The starting design was an antibody Fv directed at the Escherichia coli replication restart protein PriB, and modelling could not place it on the target with any certainty. All structures, and all verdicts on binding, were computed rather than measured.

Target: TNRLVLSGTVCRAPLRKVSPSGIPHCQFVLEHRSVQEEAGFHRQAWCQMPVIVSGHENQAITHSITVGSRITVQGFISCHKAKNGLSKMVLHAEQIELIDSGD

Starting design: VH: QVQLQQSGPRLVRPSQTLSLTCAISGDSDSKKVKIYSWIRQSPSRGLEWLGRTFSVKSWNDDYAVSVKSRITVNPDTSRNQFTLQLNSVTPEDTALYYCAREKVRGNEIIPAFRYWGQGTLVTVSS VL: QSALTQPASVSGSPGQSITISCTGTSSNVEGFSPVSWYQQHPDKAPKVLLYEINHRASGVSSRFSGSKSGNTASLTISGLQAEDQADYHCSSRTSSFVDVFGGGTKLTVL

Structure prediction before any mutation:
Amino acid sequence: TNRLVLSGTVCRAPLRKVSPSGIPHCQFVLEHRSVQEEAGFHRQAWCQMPVIVSGHENQAITHSITVGSRITVQGFISCHKAKNGLSKMVLHAEQIELIDSGD
Amino acid sequence: QVQLQQSGPRLVRPSQTLSLTCAISGDSDSKKVKIYSWIRQSPSRGLEWLGRTFSVKSWNDDYAVSVKSRITVNPDTSRNQFTLQLNSVTPEDTALYYCAREKVRGNEIIPAFRYWGQGTLVTVSS
Amino acid sequence: QSALTQPASVSGSPGQSITISCTGTSSNVEGFSPVSWYQQHPDKAPKVLLYEINHRASGVSSRFSGSKSGNTASLTISGLQAEDQADYHCSSRTSSFVDVFGGGTKLTVL
């Protein structure tokens, strides 16, 4: 099983591309911050997760996403080779849900 | 809802310990993260975050590098308070001190100081 | 230490729009990701205006807006009013959970 659920705030503007085969892609970065319990202690968790949204069926929701948008993304993770020899993890979005800003 | 009420102004002599108290009301939801910070303000340095304590069930802390060796932020849940202790003060610690609480959504942190105490002017002088 | 750089002062006339900048002075990745803005009138505690770049806090006028491009965040006040005369501070949180503030900007309404 390969399934990740992550909520956060979009911290880099979405970039749109179309592959040579005509498949649309939208890429952005999701910033997550929370307090988690680990080994009997509380710690702050932080990450900036690259997200890619691929395919015609998934593009409608991406037009509502801008810097500052709060969303929950569900999908699968996969690593991509980086120029410096390190792998970058990317979240391939299957579902995106907008979150109310709520006070 | 959340309200923070600080102790009044204090005069502290160099090398002594500065102690301030912040009383909290309206923050009793056990399902929310509790995050309380101390921030100070002086003409020469502007606003300066000093440290925080945070908890859902047990407490942990973060501190600014500049004061890490001298600072403690202590929760006192029995009195709905938290305190600042800053050891070995010098005149450079003279400032207006604020307590503050961050914006949260359950266990998610939204980095912003939404609630502030009224401020306590502390002068360090012999 | 890394800091956020703000202009020391800005002025404008009633009805005008003004913009206050907040620029990261070290690596953007560590020192400048979420941005908050605070308004502070004399003898008062700071009051949060915006958080997470462009979200207005409850009760804050739509005349206040925020943006970020690269290493610079901006606070824009449209329809400037006399009551907007105050100090304005930006802040961000690093990846090591340290909060940093800009030096502050004094806005004068002429």
């Amino acid at each position: 099983t390969n399934r990740l659920v992550l909520s956060g705030t979009v911290c880099r503007a979405p970039l749109r591309k179309v592959s040579p085969s005509g498949i649309p892609h939208c890429q952005f970065v999701l910033e997550h911050r929370s307090v988690q319990e680990e080994a009997g202690f509380h710690r702050q968790a932080w990450c900036q997760m690259p997200v890619i949204v691929s395919g015609h069926e998934n593009q409608a929701i991406t037009h509502s996403i801008t810097v500052g948008s709060r969303i929950t993304v569900q999908g699968f993770i996969s690593c991509h080779k980086a120029k410096n020899g390190l792998s970058k993890m990317v979240l391939h979005a299957e579902q995106i849900e907008l979150i109310d800003s709520g006070d | 809802q959340v309200q923070l009420q600080q102790s009044g102004p204090r005069l502290v002599r160099p090398s002594q310990t500065l102690s301030l108290t912040c009383a909290i009301s309206g923050d009793s939801d056990s399902k929310k993260v509790k995050i309380y910070s101390w921030i100070r303000q002086s003409p020469s340095r502007g606003l300066e975050w000093l440290g925080r304590t945070f908890s859902v069930k047990s407490w942990n802390d973060d501190y600014a590098v500049s004061v890490k060796s001298r600072i403690t932020v202590n929760p006192d849940t029995s009195r709905n308070q938290f305190t600042l202790q800053l050891n070995s003060v010098t005149p450079e610690d003279t400032a207006l001190y604020y307590c503050a609480r961050e914006k949260v959504r359950g266990n998610e942190i939204i980095p912003a100081f939404r609630y502030w105490g009224q401020g306590t002017l502390v002068t360090v002088s012999s | 230490q890394s800091a956020l750089t703000q202009p020391a002062s800005v002025s404008g006339s009633p009805g005008q729009s003004i913009t206050i900048s907040c620029t990261g002075t070290s690596s953007n990745v560590e020192g400048f990701s979420p941005v908050s803005w605070y308004q502070q009138h004399p003898d008062k505690a700071p009051k949060v205006l915006l958080y997470e770049i462009n979200h207005r806090a409850s009760g804050v006028s739509s005349r206040f807006s925020g943006s970020k491009s690269g290493n610079t965040a901006s606070l824009t006040i449209s329809g400037l009013q006399a009551e907007d005369q105050a100090d304005y501070h930006c802040s961000s949180r690093t990846s090591s959970f340290v909060d940093v503030f800009g030096g502050g900007t004094k806005l004068t309404v002429l």

Binder residues are marked heavy or light and numbered sequentially along each chain.

## Candidate 1

Versus the starting design, aspartate in place of light Gly31, in CDR-L1, was predicted to bind worse. Neither version had a reliable pose, so contacts could not explain the loss. The swap was dropped.

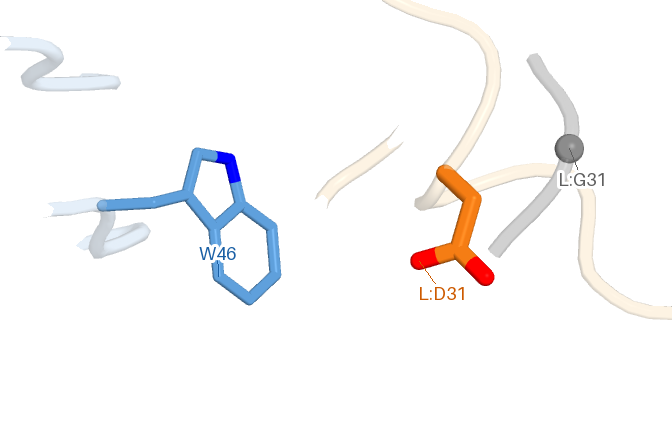
Aspartate (orange) in place of light Gly31 (gray), with target Trp46 (blue). Only one of the repeated predictions is pictured each time, with dashes for its possible hydrogen bonds; the text follows the consensus of the predictions, so the two can differ.

## Candidate 2

Once glutamine stood in place of light Arg93, in CDR-L3, the modelled interaction was greatly strengthened. The binder now had a defined pose, in which the glutamine lay against target Arg33 and hydrogen-bonded to it through both backbone and side chain. Removing a positive charge beside that arginine may have helped. This became the running best.

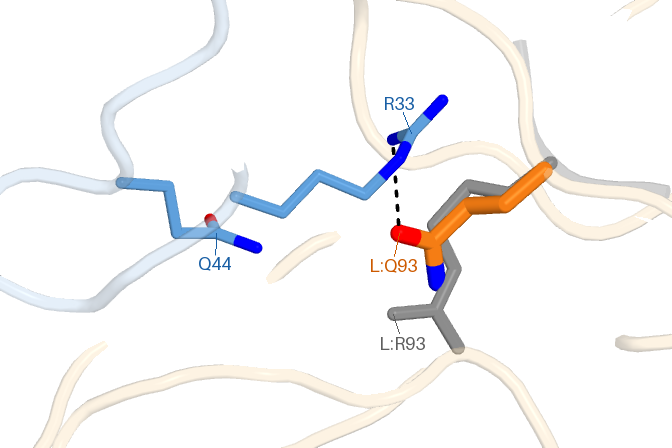
Glutamine in place of light Arg93, with target Arg33 and Gln44.

## Candidate 3

Leucine in place of light Phe32, with arginine in place of light Gln93, was predicted to leave the Fv less able to bind. Neither residue at light 32 made lasting contact. The arginine lost glutamine's side-chain hydrogen bond and set a like charge near target Arg33, a plausible but unisolated cost. Neither swap was kept.

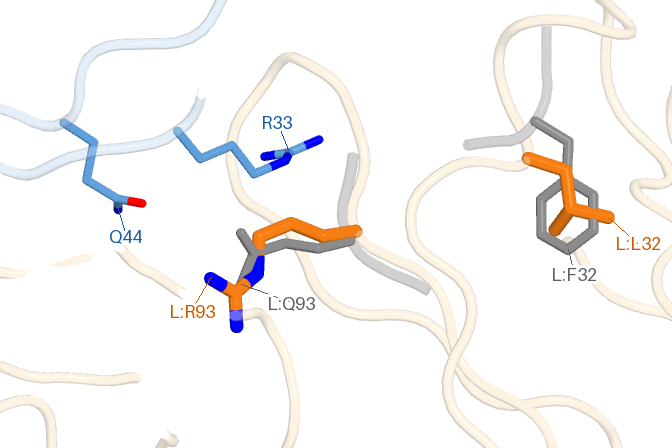
Arginine in place of light Gln93 and leucine in place of light Phe32, with target Arg33 and Gln44.

## Candidate 4

Isoleucine in place of heavy Trp59, with arginine in place of light Gln93, brought a large improvement in predicted affinity. In CDR-H2, the tryptophan had found no stable partner, whereas the smaller isoleucine nestled against target Val35 and His42. Light 93 again lost its side-chain hydrogen bond, which suggested, without proving, that the gain came from the heavy chain. The pair became the running best.

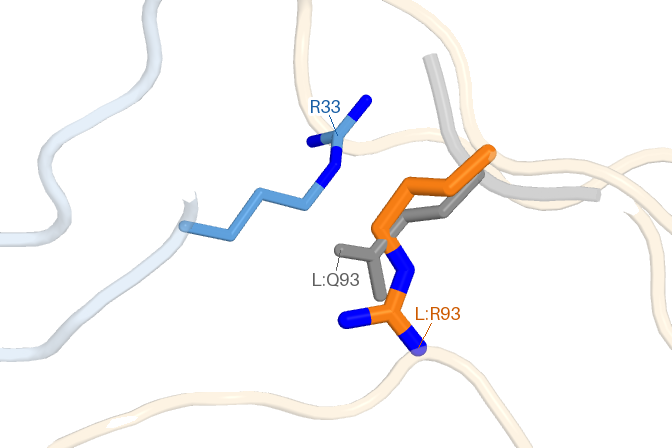
Arginine in place of light Gln93, with target Arg33.

## Candidate 5

In the variant with phenylalanine in place of heavy Arg114, and aspartate, leucine and isoleucine in place of light Gly31, Phe32 and Asn54, the computed interaction was strengthened.

Light Asp31 formed a salt bridge with target Arg12, where glycine had held nothing. Heavy 114, in CDR-H3, traded its salt bridge with target Asp103 for packing, and heavy Lys103, heavy Ile110 and light Tyr51 gained contacts there. Light 54 exchanged a hydrogen bond to target Val67's backbone for contact with Gly68, while light 32 lost its faint contacts. No swap could be credited alone. All four were carried forward, including the aspartate that had fared poorly in the starting design.

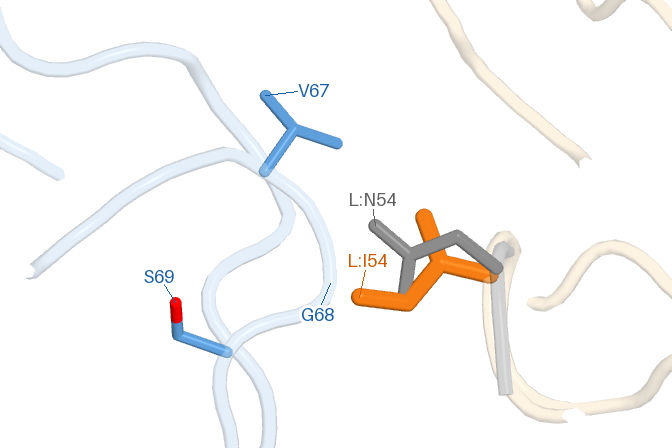
Isoleucine in place of light Asn54, with target Val67, Gly68 and Ser69.

## Candidate 6

On this prediction, glutamine in place of heavy Phe54 made binding about the same. The CDR-H2 ring had rested on target Gln44, while glutamine only grazed target Val35 and His42. Heavy Val33 and Lys57 gained contacts as heavy Ser58 and Ile59 lost some, perhaps an even trade. The running best stood.

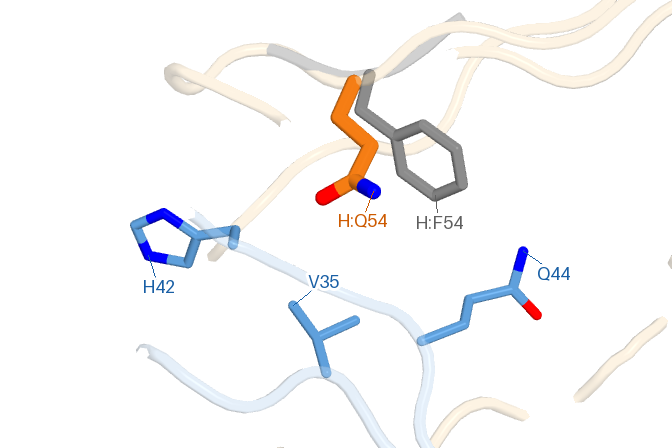
Glutamine in place of heavy Phe54, with target Val35, His42 and Gln44.

## Candidate 7

Versus the running best, asparagine in place of light Tyr51, with tryptophan in place of light Phe97, was predicted to bind about equally well. Light 51, in the framework, gave up target Asp103 for a hydrogen bond to Arg70. The larger ring at light 97 kept target Gln44 but lost Trp46. The pair was set aside.

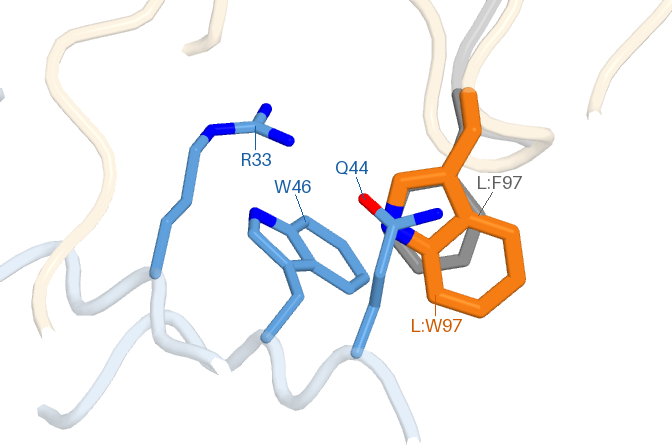
Tryptophan in place of light Phe97, with target Arg33, Gln44 and Trp46.

## Candidate 8

Once isoleucine was put in place of light Ser95, the modelled interaction was undermined. Both side chains leaned on target Trp46 from CDR-L3, so the contacts left the decline unexplained. Serine stayed.

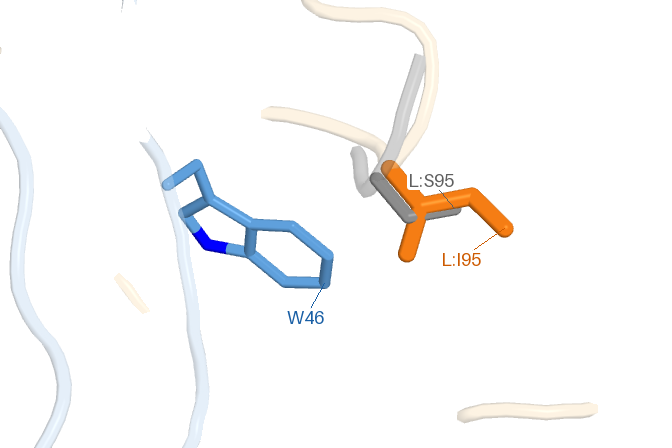
Isoleucine in place of light Ser95, with target Trp46.

## Candidate 9

Histidine and methionine in place of heavy Ile59 and Glu108, with aspartate and tyrosine in place of light Ser33 and Ile54, were expected to leave the Fv far less able to bind.

Heavy His59 and light Tyr54 both added hydrogen bonds to the target backbone. However, uncharged methionine could not keep glutamate's salt bridge with target Arg70, and light Asp33 lost serine's hydrogen bond to target Glu31 while placing one acid near another. These costs may have outweighed the new contacts, though none was tested separately. All four were discarded.

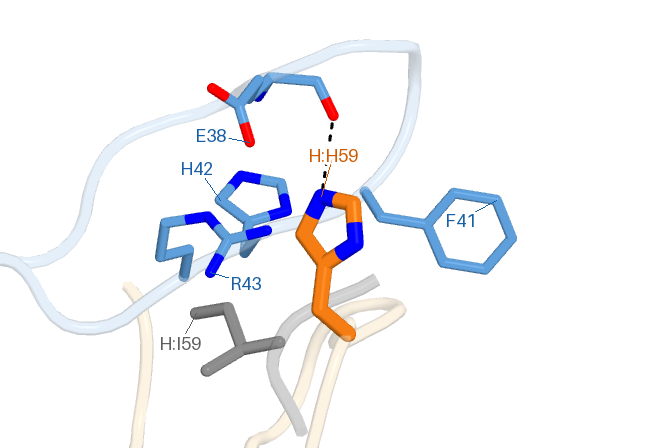
Histidine in place of heavy Ile59, with the old binder laid onto the new pose and target Glu38, Phe41, His42 and Arg43 shown.

## Candidate 10

Histidine in place of light Tyr51, with asparagine in place of light His55, brought no real change in predicted affinity. Light His51 still lay against target Asp103 and hydrogen-bonded to it, as another polar ring might. Light Asn55 lost a hydrogen bond to target Gly68's backbone and merely brushed the surface. Neither was retained.

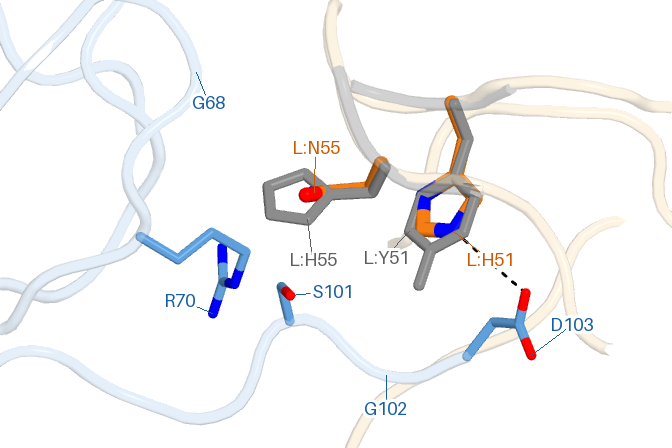
Histidine and asparagine in place of light Tyr51 and His55, with target Gly68, Arg70, Ser101, Gly102 and Asp103.

## Candidate 11

With threonine in place of light Arg93, the computed interaction was weakened. Arginine had packed against target Arg33 despite their shared charge. The short threonine scarcely reached it, and heavy Pro111 lost its contact there too. Taken with glutamine's earlier result, this suggested that reach mattered here. Arginine stayed.

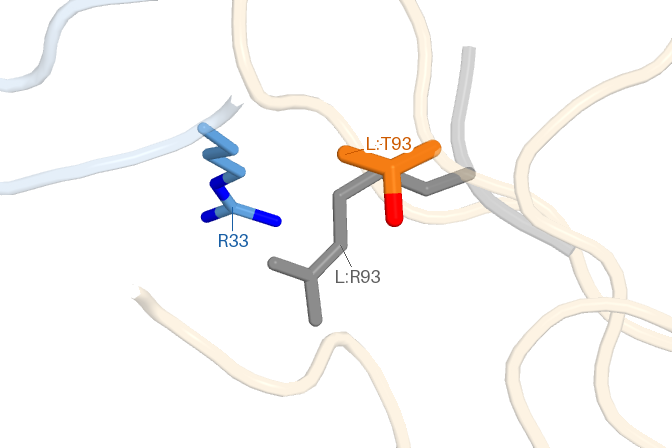
Threonine in place of light Arg93, with target Arg33.

## Candidate 12

On this prediction, glutamate in place of light Ile53 made binding weaker. Both CDR-L2 residues sat against target Val67 and Gly68, but burying a charge on that uncharged patch probably carried a desolvation cost. Isoleucine was kept.

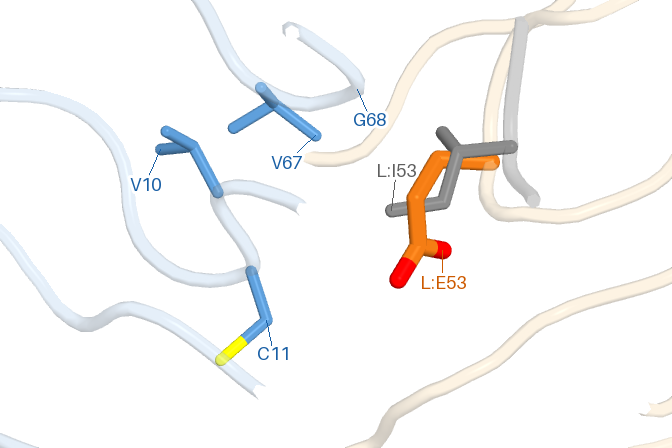
Glutamate in place of light Ile53, with target Val10, Cys11, Val67 and Gly68.

## Candidate 13

Versus the running best, leucine in place of heavy Phe54 was predicted to bind slightly better. Leucine left target Gln44 and skimmed Val35 and His42, while heavy Lys57 paired backbones with that histidine. Glutamine had produced the same shifts without a gain, so contacts did not explain the small edge. Leucine was carried forward.

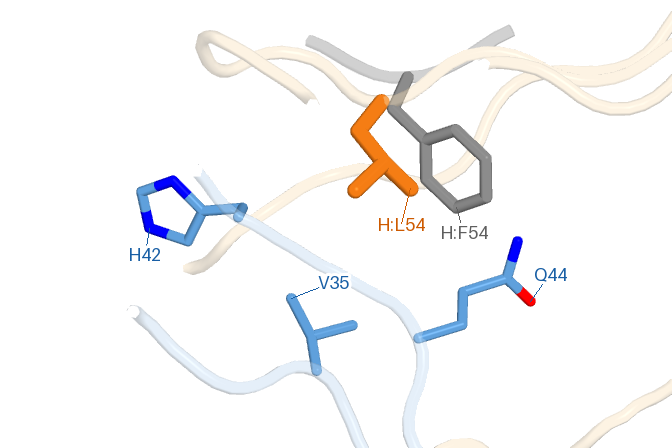
Leucine in place of heavy Phe54, with target Val35, His42 and Gln44.

## Candidate 14

With threonine in place of heavy Asn107, the modelled interaction was essentially preserved. Both CDR-H3 residues bonded backbone to backbone with target Val35, which likely made the side chain secondary. Asparagine remained.

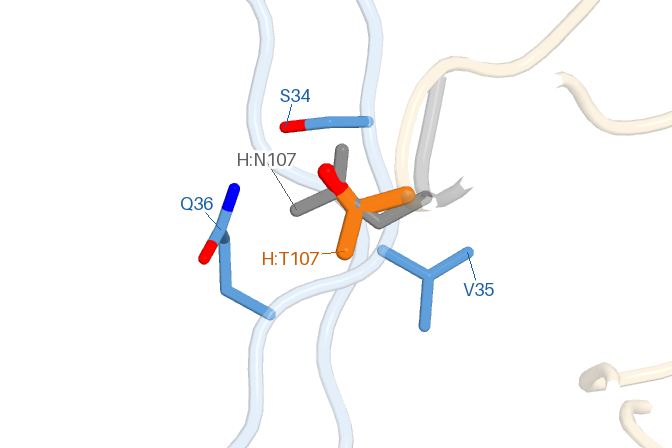
Threonine in place of heavy Asn107, with target Ser34, Val35 and Gln36.

## What PriB wanted from a binder

Candidate 13 was the best overall, with predicted binding far above the start. It differed by heavy Leu54, Ile59 and Phe114 and light Asp31, Leu32 and Ile54.

Final design: VH: QVQLQQSGPRLVRPSQTLSLTCAISGDSDSKKVKIYSWIRQSPSRGLEWLGRTLSVKSINDDYAVSVKSRITVNPDTSRNQFTLQLNSVTPEDTALYYCAREKVRGNEIIPAFFYWGQGTLVTVSS VL: QSALTQPASVSGSPGQSITISCTGTSSNVEDLSPVSWYQQHPDKAPKVLLYEIIHRASGVSSRFSGSKSGNTASLTISGLQAEDQADYHCSSRTSSFVDVFGGGTKLTVL

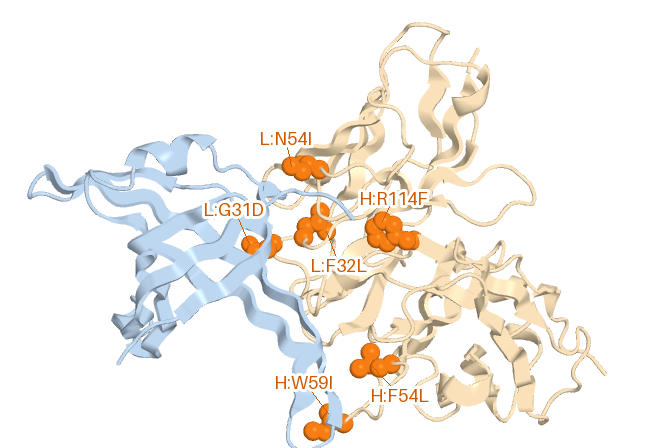
The final complex, with the target pale blue, the binder pale orange and side chains that differ from the start as orange spheres.

The predictions favored backbone pairing with the target's strands: heavy Asn107 and Ile109 with target Val35 and Arg33, and heavy Lys57 and Ile59 with target His42. Around that core, the favored design offered acids to the target's arginines, with light Asp31 meeting Arg12, and heavy Glu108 and light Glu52 meeting Arg70. Target Asp103 was held by a base, heavy Lys103, amid packing from heavy Ile110, heavy Phe114 and light Tyr51.

They also favored aliphatic side chains at heavy 54 and 59 and light 53, small serine at light 95, and a residue at light 93 long enough to lie along target Arg33. They argued against an acid at light 53, branched bulk at light 95, threonine at light 93, and the combined change that removed heavy Glu108 and put an acid beside target Glu31.